An aspartate wedged between prolines marked the site on our target, a nitrogen fixation protein. Next to that proline-rich loop lay a patch of leucines and valines, and the binder facing them was an antibody Fv.

Here is the target: MTTLTCPSAPASPGAVLLGMKGAEGRIVPLRTRMEVDAEFLASASRQGPPEARMRFASPCRSEGCAQWTGTACGIIQRVLDHIDRLPDPPLLAETLPPCTIRQSCRWFSDRGRPACAACDLVVTDQVAAGS

And here is the starting design: VH: QVQLVQSGAEVKKPGASVKVSCKASGYNFLDGYLHWVRQAPGQGLEWMGRIKPESGKTKYAPRLQDRVTMTRDTSTSTVYMELSSLRSEDTAVYYCARLNSFSRSYWGQGTTVTVSS VL: DVVMTQSPLSLPVTLGQPASISCKSSQSLQLLGHLHMLNWFQQRPGQSPRRLIYWASRRDSGVPDRFSGSGSGTDFTLKISRVEAEDVGVYYCMQDLQFPMTFGQGTRLEIK

In silico complex, binder last:
């Protein structure tokens, strides 16, 4: 059995830091994996929730996650629905951005390339409030 | 290079129809949307609607929905905007535009449509 | 429909000086809690419009860095840090959060 990876996980010890919010409001990926511990998170939390500025990965909890719809991740589903309603939805890039977790990514498994095109627009603090 | 080239100026009487063409080149015509925006003399910009060239699906501004039709021809990479039951207030420059957020905007040169009694 | 209100409608500016244009929307332009679906366009005399800014603050390719956008929710600003002669024209804000797309009435920038 293969556990899929949540690409927008809560800031918890043992999570992998995937990227940081850049000046343009998009998540900029780190070049290397960085597993975080409680000390890192305590420091990061001094400036508010780390999920407002950072993107984390951890194993998808599926039915153990408040965002689970019963069959899929509700976060990426809602994100893509909002984008699809736009008068001029963003185009899928001709090549997808590099991603170190794509093969095990919950969002890629659920929605494919559209999920990857929208991924860097997601700020975890702003979409994960329903936990 | 991306180009949007529109058909020439038109003079019409009230009650007639006009059909403006917009030929696209320099990118994959089936990617994204093309929009129509008009500008009456000395006035601001008004969005008229959009078409998705891949599917032909359209969405129109509610004010114009009963008079505007947008179509495309994928074999010539061309979109069309037809406005019927013309009135003097339809006198404007009509632009086609590609407004993709991850790319720069591209605009046709504009087509002047004059409606006079 | 989302109403977009610009001020001022006429903006005379001395060359080399800053300029600032306000745009207010009748409802929030926020997407996904943090993005703002607000665009700025420039139309030089006799030309087609061109986009300067999208998502409130992102410059389009080829747009000089003297142009900057800011704001959130319903209140947005376009700034020109040092006005040049080529900046003469009309500036429009536009929302692309929901149908129909709507523009502000425009701000005419002129050199004193």
């Amino acid at each position: 059995m293969t556990t899929l990876t949540c690409p927008s996980a809560p800031a918890s010890p043992g999570a992998v830091l995937l990227g940081m919010k850049g000046a343009e409001g998009r998540i900029v990926p780190l070049r290397t994996r960085m597993e975080v511990d409680a000390e890192f998170l305590a420091s990061a939390s001094r400036q508010g929730p780390p999920e407002a500025r950072m993107r984390f990965a951890s194993p998808c909890r599926s039915e153990g996650c408040a965002q689970w719809t019963g069959t899929a991740c509700g976060i990426i589903q809602r994100v893509l629905d909002h984008i699809d309603r736009l008068p001029d939805p963003p185009l899928l890039a001709e090549t997808l951005p590099p991603c170190t977790i794509r093969q095990s990514c919950r969002w890629f498994s659920d929605r494919g390339r559209p999920a990857c095109a929208a991924c860097d627009l997601v700020v975890t603090d702003q979409v994960a409030a329903g936990s | 290079q991306v180009q949007l080239v529109q058909s020439g100026a038109e003079v019409k009487k009230p009650g007639a129809s006009v059909k403006v063409s917009c030929k696209a080149s320099g990118y994959n015509f089936l990617d994204g949307y093309l929009h129509w925006v008009r500008q009456a003399p000395g006035q601001g910009l008004e969005w008229m609607g959009r078409i998705k060239p891949e599917s032909g699906k359209t969405k129109y501004a509610p004010r114009l929905q009963d008079r505007v039709t947008m179509t495309r021809d994928t074999s010539t990479s061309t979109v069309y905007m037809e406005l019927s039951s013309l009135r003097s207030e339809d006198t404007a420059v009509y632009y086609c535009a590609r407004l993709n957020s991850f790319s720069r905007s591209y605009w046709g040169q504009g087509t002047t449509v004059t409606v006079s009694s | 429909d989302v109403v977009m209100t610009q001020s001022p409608l006429s903006l005379p500016v001395t060359l080399g000086q800053p300029a600032s244009i306000s745009c207010k929307s009748s409802q929030s332009l926020q997407l996904l809690g943090h993005l703002h679906m607000l665009n700025w366009f420039q139309q030089r005399p006799g030309q087609s419009p061109r986009r300067l800014i999208y998502w409130a603050s992102r410059r389009d390719s080829g747009v000089p860095d003297r142009f900057s956008g800011s704001g959130s929710g319903t209140d947005f600003t376009l700034k020109i840090s040092r006005v040049e002669a080529e900046d003469v024209g009309v500036y429009y804000c536009m929302q692309d959060l929901q149908f129909p797309m709507t523009f502000g009435q425009g701000t005419r920038l002129e050199i004193k």

Nothing here was measured; the structures and the outcomes are all predictions. Numbering runs sequentially along each chain. Binder residues carry VH or VL, and unlabelled residues belong to the target.

## Trial 1: Two aromatic rings

VH F102N/VL H34Y was likely detrimental to binding, relative to the starting design. VH Phe102 had rested against Arg26 and Pro90, while VL His34 had hydrogen-bonded to the Leu121 backbone and touched Val123. The variant could not be placed reliably, and we could not blame either substitution alone.

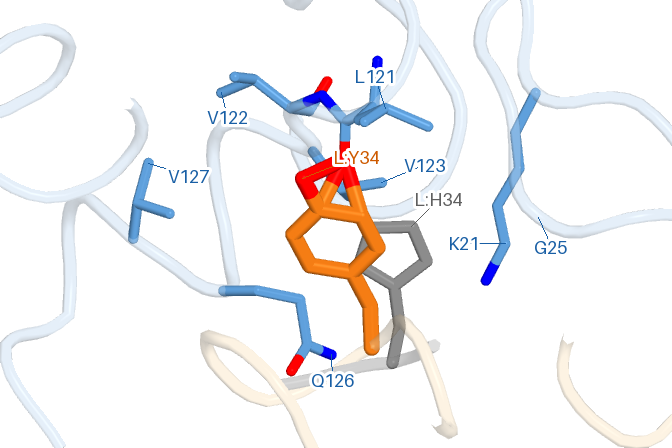
VL H34Y near Leu121 and Val123, with the old side chain gray, the new one orange and target residues blue. Throughout, dashed lines are the polar contacts of just the one model drawn; the text follows the consensus of the predictions, so the two can differ.

## Trial 2: An added hydroxyl

The VL F99Y change sharply decreased predicted affinity. The phenylalanine had packed against Pro87, and tyrosine gave no dependable pose. Perhaps the hydroxyl found neither room nor a polar partner there.

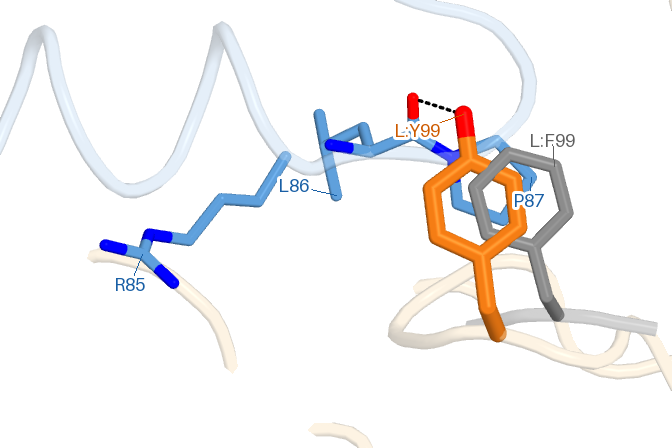
VL F99Y beside Arg85, Leu86 and Pro87.

## Trial 3: Valine in CDR-H2

Our model suggested that VH R50V greatly hindered recognition of the target. The arginine had donated a hydrogen bond to the Pro87 backbone. A valine side chain cannot do that, which may be why no convincing complex emerged.

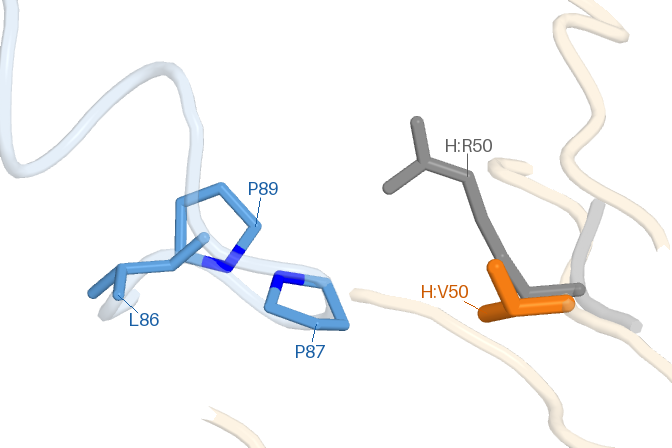
VH R50V laid onto the earlier pose, near Leu86, Pro87 and Pro89.

## Trial 4: Tyrosine on its own

With VL H34Y alone, modelled binding appeared greatly diminished. The pose was uncertain, but the larger ring plausibly could not reproduce histidine's bond to the Leu121 backbone. The pair in the first trial had fared less badly, a difference the contacts did not explain.

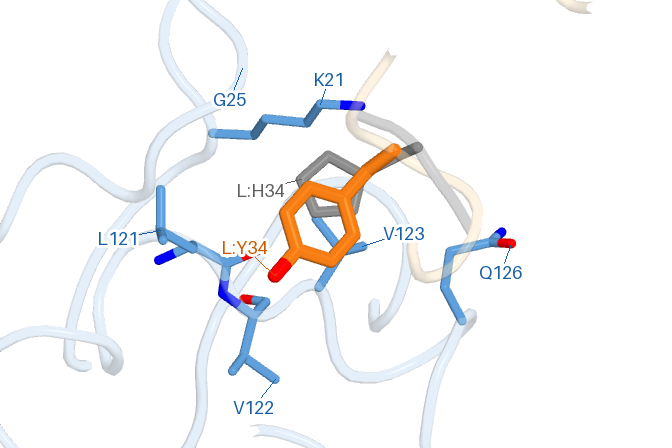
VL H34Y laid onto the earlier pose, near Leu121, Val123 and Gln126.

## Trial 5: Arginine in CDR-H1

VH G32R was likely neutral for binding, relative to the running best. The glycine had only grazed Leu91, whereas arginine lay against it. However, VH Asn100 lost its own contact with Leu91, and packing against Arg26 passed from VL Arg58 to VL Trp55. Contacts seemed merely to have been traded, and the substitution was not kept.

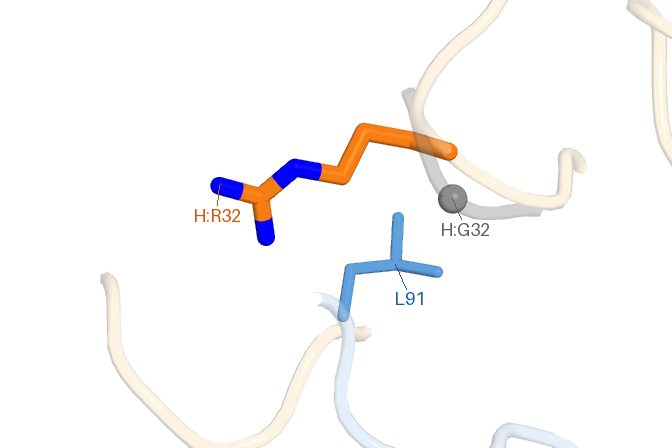
VH G32R next to Leu91.

## Trial 6: Valine in CDR-H3

Within the binder, VH N100V lowered computed affinity steeply. The asparagine had touched Leu91 and used its backbone to hydrogen-bond with Asp88. Valine has those backbone atoms too, yet gave no reliable pose. Its branched, nonpolar side chain may have distorted the loop or suited the nearby charge poorly.

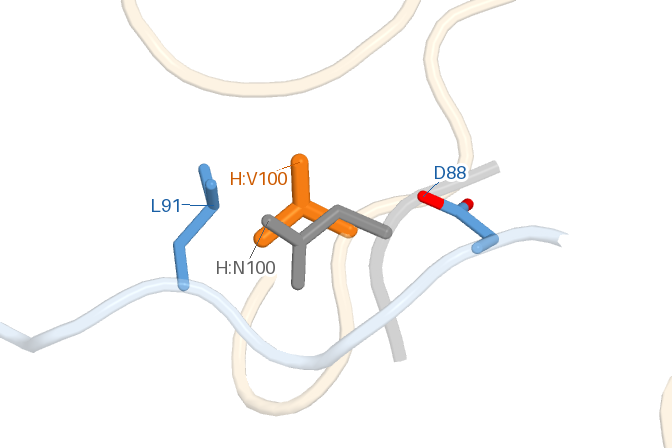
VH N100V with Asp88 and Leu91.

## Trial 7: Two larger residues

The model indicated that VL G33S/L97W severely hindered recognition. VL Gly33 had just brushed Gln126, as VL Leu97 had Leu86 and Pro87, and the variant found no settled position. Light contact need not mean spare room, though either substitution could have been responsible.

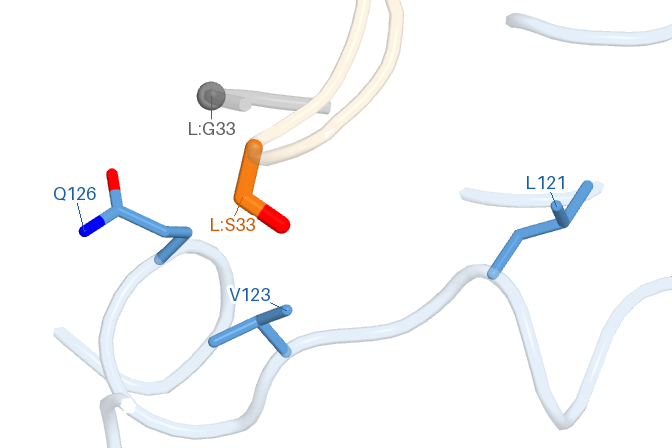
VL G33S laid onto the earlier pose, near Leu121, Val123 and Gln126.

## Trial 8: From ring to branched chain

In the presence of VL F99I, predicted binding appeared diminished. Isoleucine still met Pro87, and VL Leu32 gained contact with Leu121. But VH Asn100 lost both its backbone bond to Asp88 and its contact with Leu91, and VH Phe102 left Pro90. The flat ring may therefore have helped seat the whole proline loop against VH.

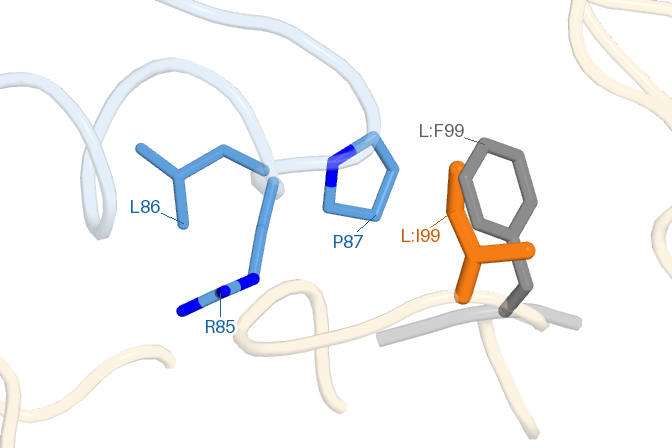
VL F99I beside Arg85, Leu86 and Pro87.

## Trial 9: Phenylalanine in CDR-H2

VH R50F was predicted to be strongly detrimental to binding. Like valine, phenylalanine had no side-chain donor for the Pro87 backbone and yielded no trustworthy pose. Bulk, it seemed, could not stand in for arginine's hydrogen bond.

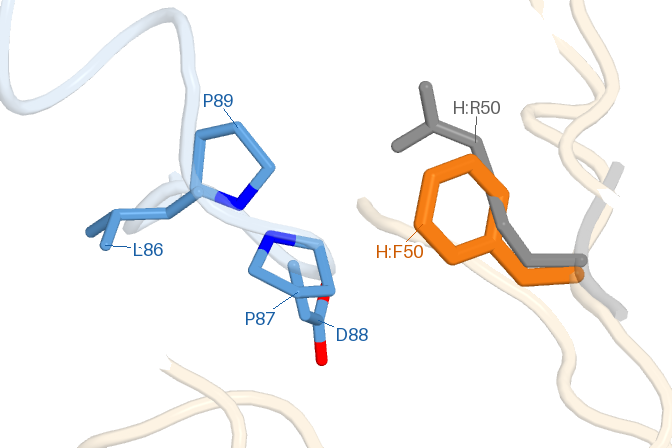
VH R50F laid onto the earlier pose, along Leu86 to Pro89.

## Trial 10: Alanine and isoleucine

The VL H34A/M101I change greatly decreased expected affinity. Alanine removed the ring that had reached Leu121 and Val123, while isoleucine replaced a methionine lying against Pro87. Losing the histidine was a reasonable suspect, given the fourth trial, but the new contacts were unclear and neither substitution was isolated. The starting design remained the running best.

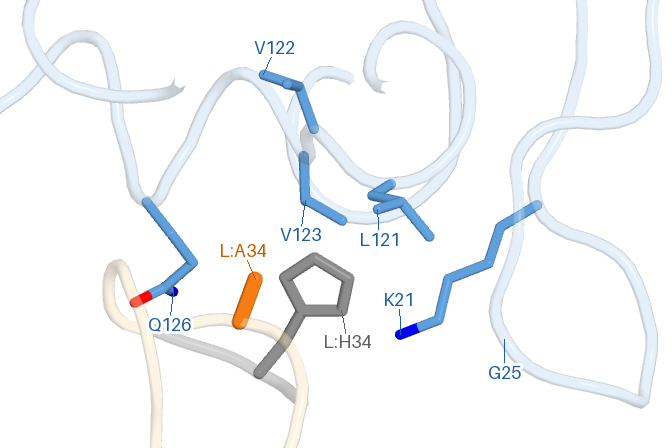
VL H34A near Leu121, Val123 and Gln126.

## Trial 11: Asparagine in CDR-L2

Our model suggested that VL R58N enhanced recognition, and it was carried forward. The arginine had formed a salt bridge with Glu24 and bonded to its backbone, but had also sat near the positive Arg26. Asparagine kept only the packing against Glu24, and VH Asn100 lost its backbone bond to Asp88. Relief from charge repulsion may have outweighed those losses, so a salt bridge is best judged together with its neighbours.

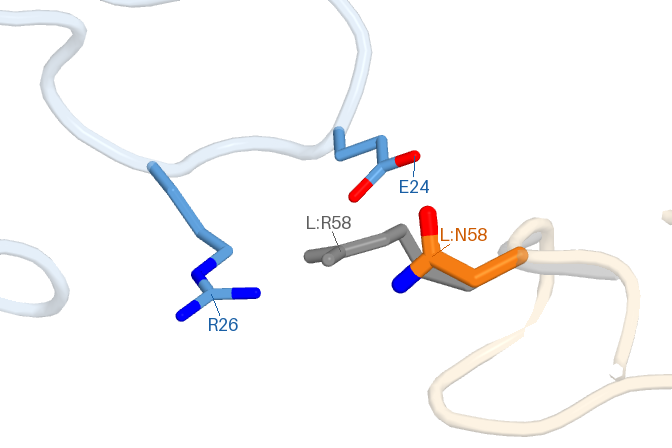
VL R58N facing Glu24 and Arg26.

## Trial 12: Asparagine in CDR-L1

With VL G33N added to the new running best, computed binding appeared much diminished. Glycine had made only glancing contact with Gln126, and asparagine left the complex ill-defined. Glycine can adopt backbone shapes that most residues resist, and this loop may have relied on one.

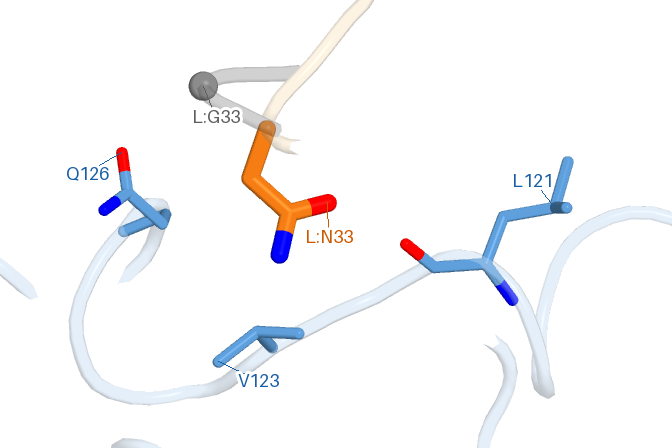
VL G33N near Leu121, Val123 and Gln126.

## Trial 13: Leucine at the same position

VL G33L was expected to be highly detrimental to binding, relative to the running best. A hydrophobic side chain near Gln126 gave no clearer pose than a polar one had, pointing to space or backbone shape as the constraint.

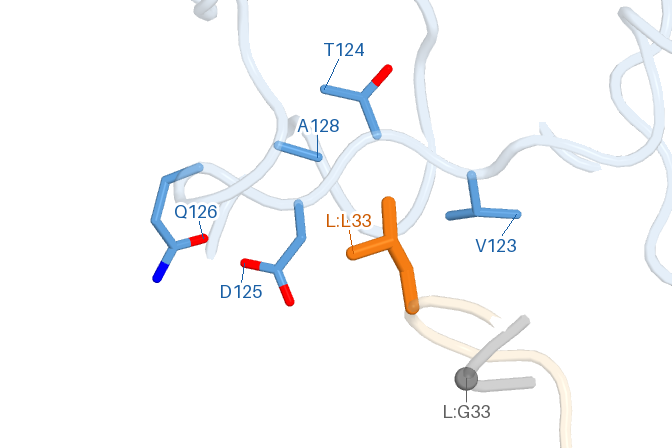
VL G33L near Val123, Asp125 and Gln126.

## Trial 14: From glutamine to valine

The VL Q30V change increased predicted affinity and joined VL R58N in the running best. Neither glutamine nor valine touched the target consistently, so the contacts offered no explanation. An indirect effect on the shape of CDR-L1 was possible.

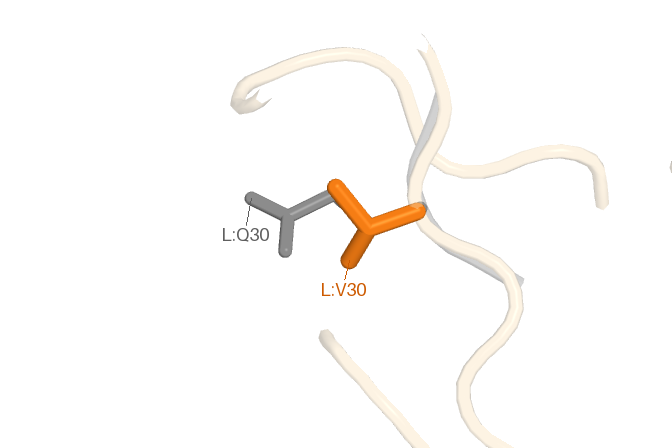
VL Q30V, with no target residue close enough to be drawn.

## Trial 15: Lysine in CDR-L1

According to our model, VL G33K strongly hindered recognition. Where glycine had skimmed Gln126, lysine produced no credible arrangement. Polar, hydrophobic and charged replacements had now fared alike, suggesting that having a side chain at all was the difficulty.

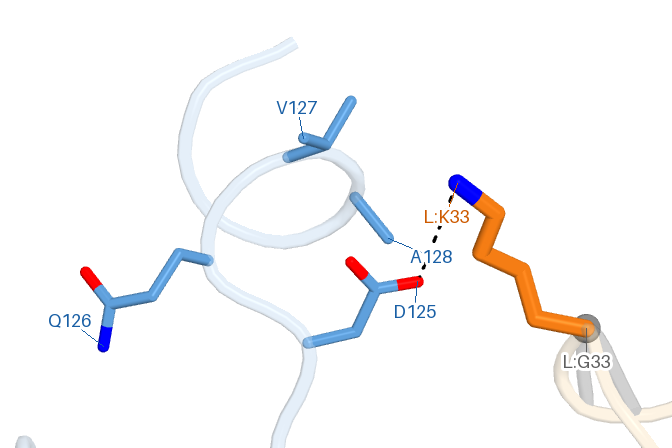
VL G33K near Asp125, Gln126 and Val127.

## Trial 16: One carbon shorter

In the presence of VL L32V, modelled binding appeared far weaker. In the running best, the leucine had nestled among Val79, His82 and Leu121. The variant's placement was unresolved, but valine, though also hydrophobic, was probably too short to span them.

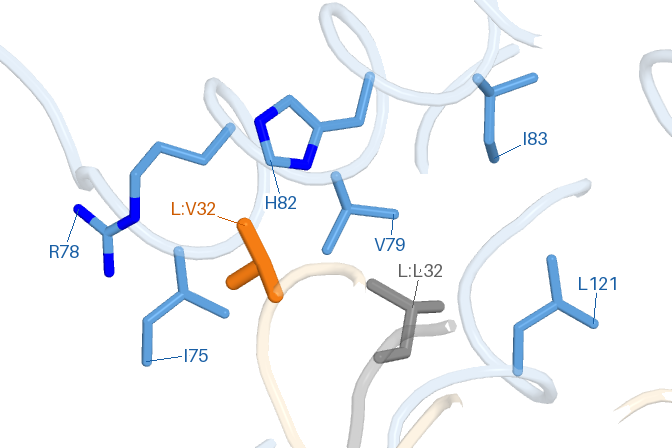
VL L32V among Val79, His82, Ile83 and Leu121.

## Trial 17: Both third loops

VH R104D/VL M101I was predicted to be beneficial for binding, relative to the running best, and both substitutions were kept. VH position 104 made no lasting target contact before or after, and VL Ile101 met Pro87 as methionine had.

Elsewhere, VH Asn100 gained a hydrogen bond to Asp88. VH Phe102 exchanged its packing against Arg26 for a bond from its own backbone, and picked up Leu86 as VL Met37 let it go. VH Asp31 also no longer lay near the like-charged Glu94. The charge reversal may have resettled CDR-H3, but neither substitution was tried alone, so the credit belonged to the pair.

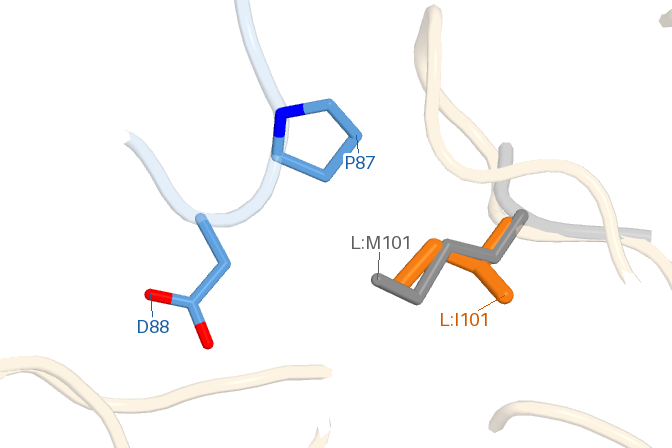
VL M101I beside Pro87 and Asp88.

## What this target wanted

The best design overall carried VH R104D and VL Q30V/R58N/M101I. It ranked far above the start in the predictions, with a confidently modelled interface.

Here is its sequence: VH: QVQLVQSGAEVKKPGASVKVSCKASGYNFLDGYLHWVRQAPGQGLEWMGRIKPESGKTKYAPRLQDRVTMTRDTSTSTVYMELSSLRSEDTAVYYCARLNSFSDSYWGQGTTVTVSS VL: DVVMTQSPLSLPVTLGQPASISCKSSQSLVLLGHLHMLNWFQQRPGQSPRRLIYWASNRDSGVPDRFSGSGSGTDFTLKISRVEAEDVGVYYCMQDLQFPITFGQGTRLEIK

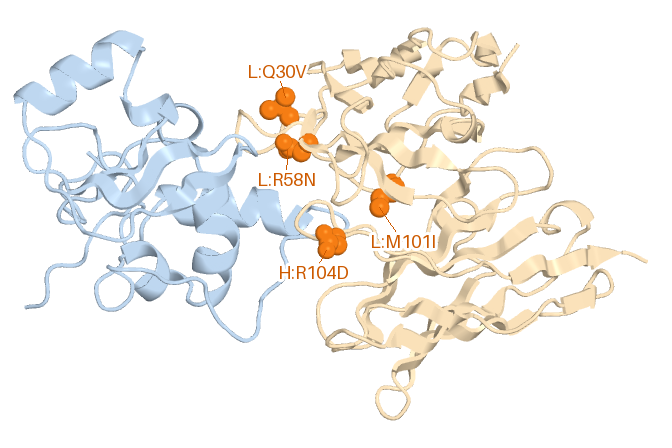
The whole final complex, with the target pale blue, the binder pale orange and side chains that differ from the start as orange spheres.

So what did the predictions favor? First, they favored surrounding the proline loop with close packing and well-placed hydrogen bonds. VL Phe99 and VL Ile101 covered Pro87, while VH Arg50 bonded to its backbone. VH His35 and VH Asn100 supplied polar partners for Asp88. The rings of VH Tyr33 and VH Phe102 lay along the loop, the latter also reaching Leu121.

Second, they favored hydrophobic reach across the neighbouring patch. VL Leu31 met Leu86, VL Leu32 spanned Val79, His82 and Leu121, and VL Leu35 and VL Trp55 also closed around Leu121. VL His34 bonded to that residue's backbone, with glycine preferred next door at VL position 33.

Third, they favored a neutral polar residue over arginine opposite Glu24 and Arg26. In the final model, VL Asn58 bonded to the Glu24 backbone and VL Tyr54 to its side chain.

The predictions argued against nonpolar replacements for VH Arg50 or VH Asn100, shortening VL Leu32, adding a side chain at VL Gly33, and exchanging the rings of VL His34 or VL Phe99, even for something as similar as tyrosine.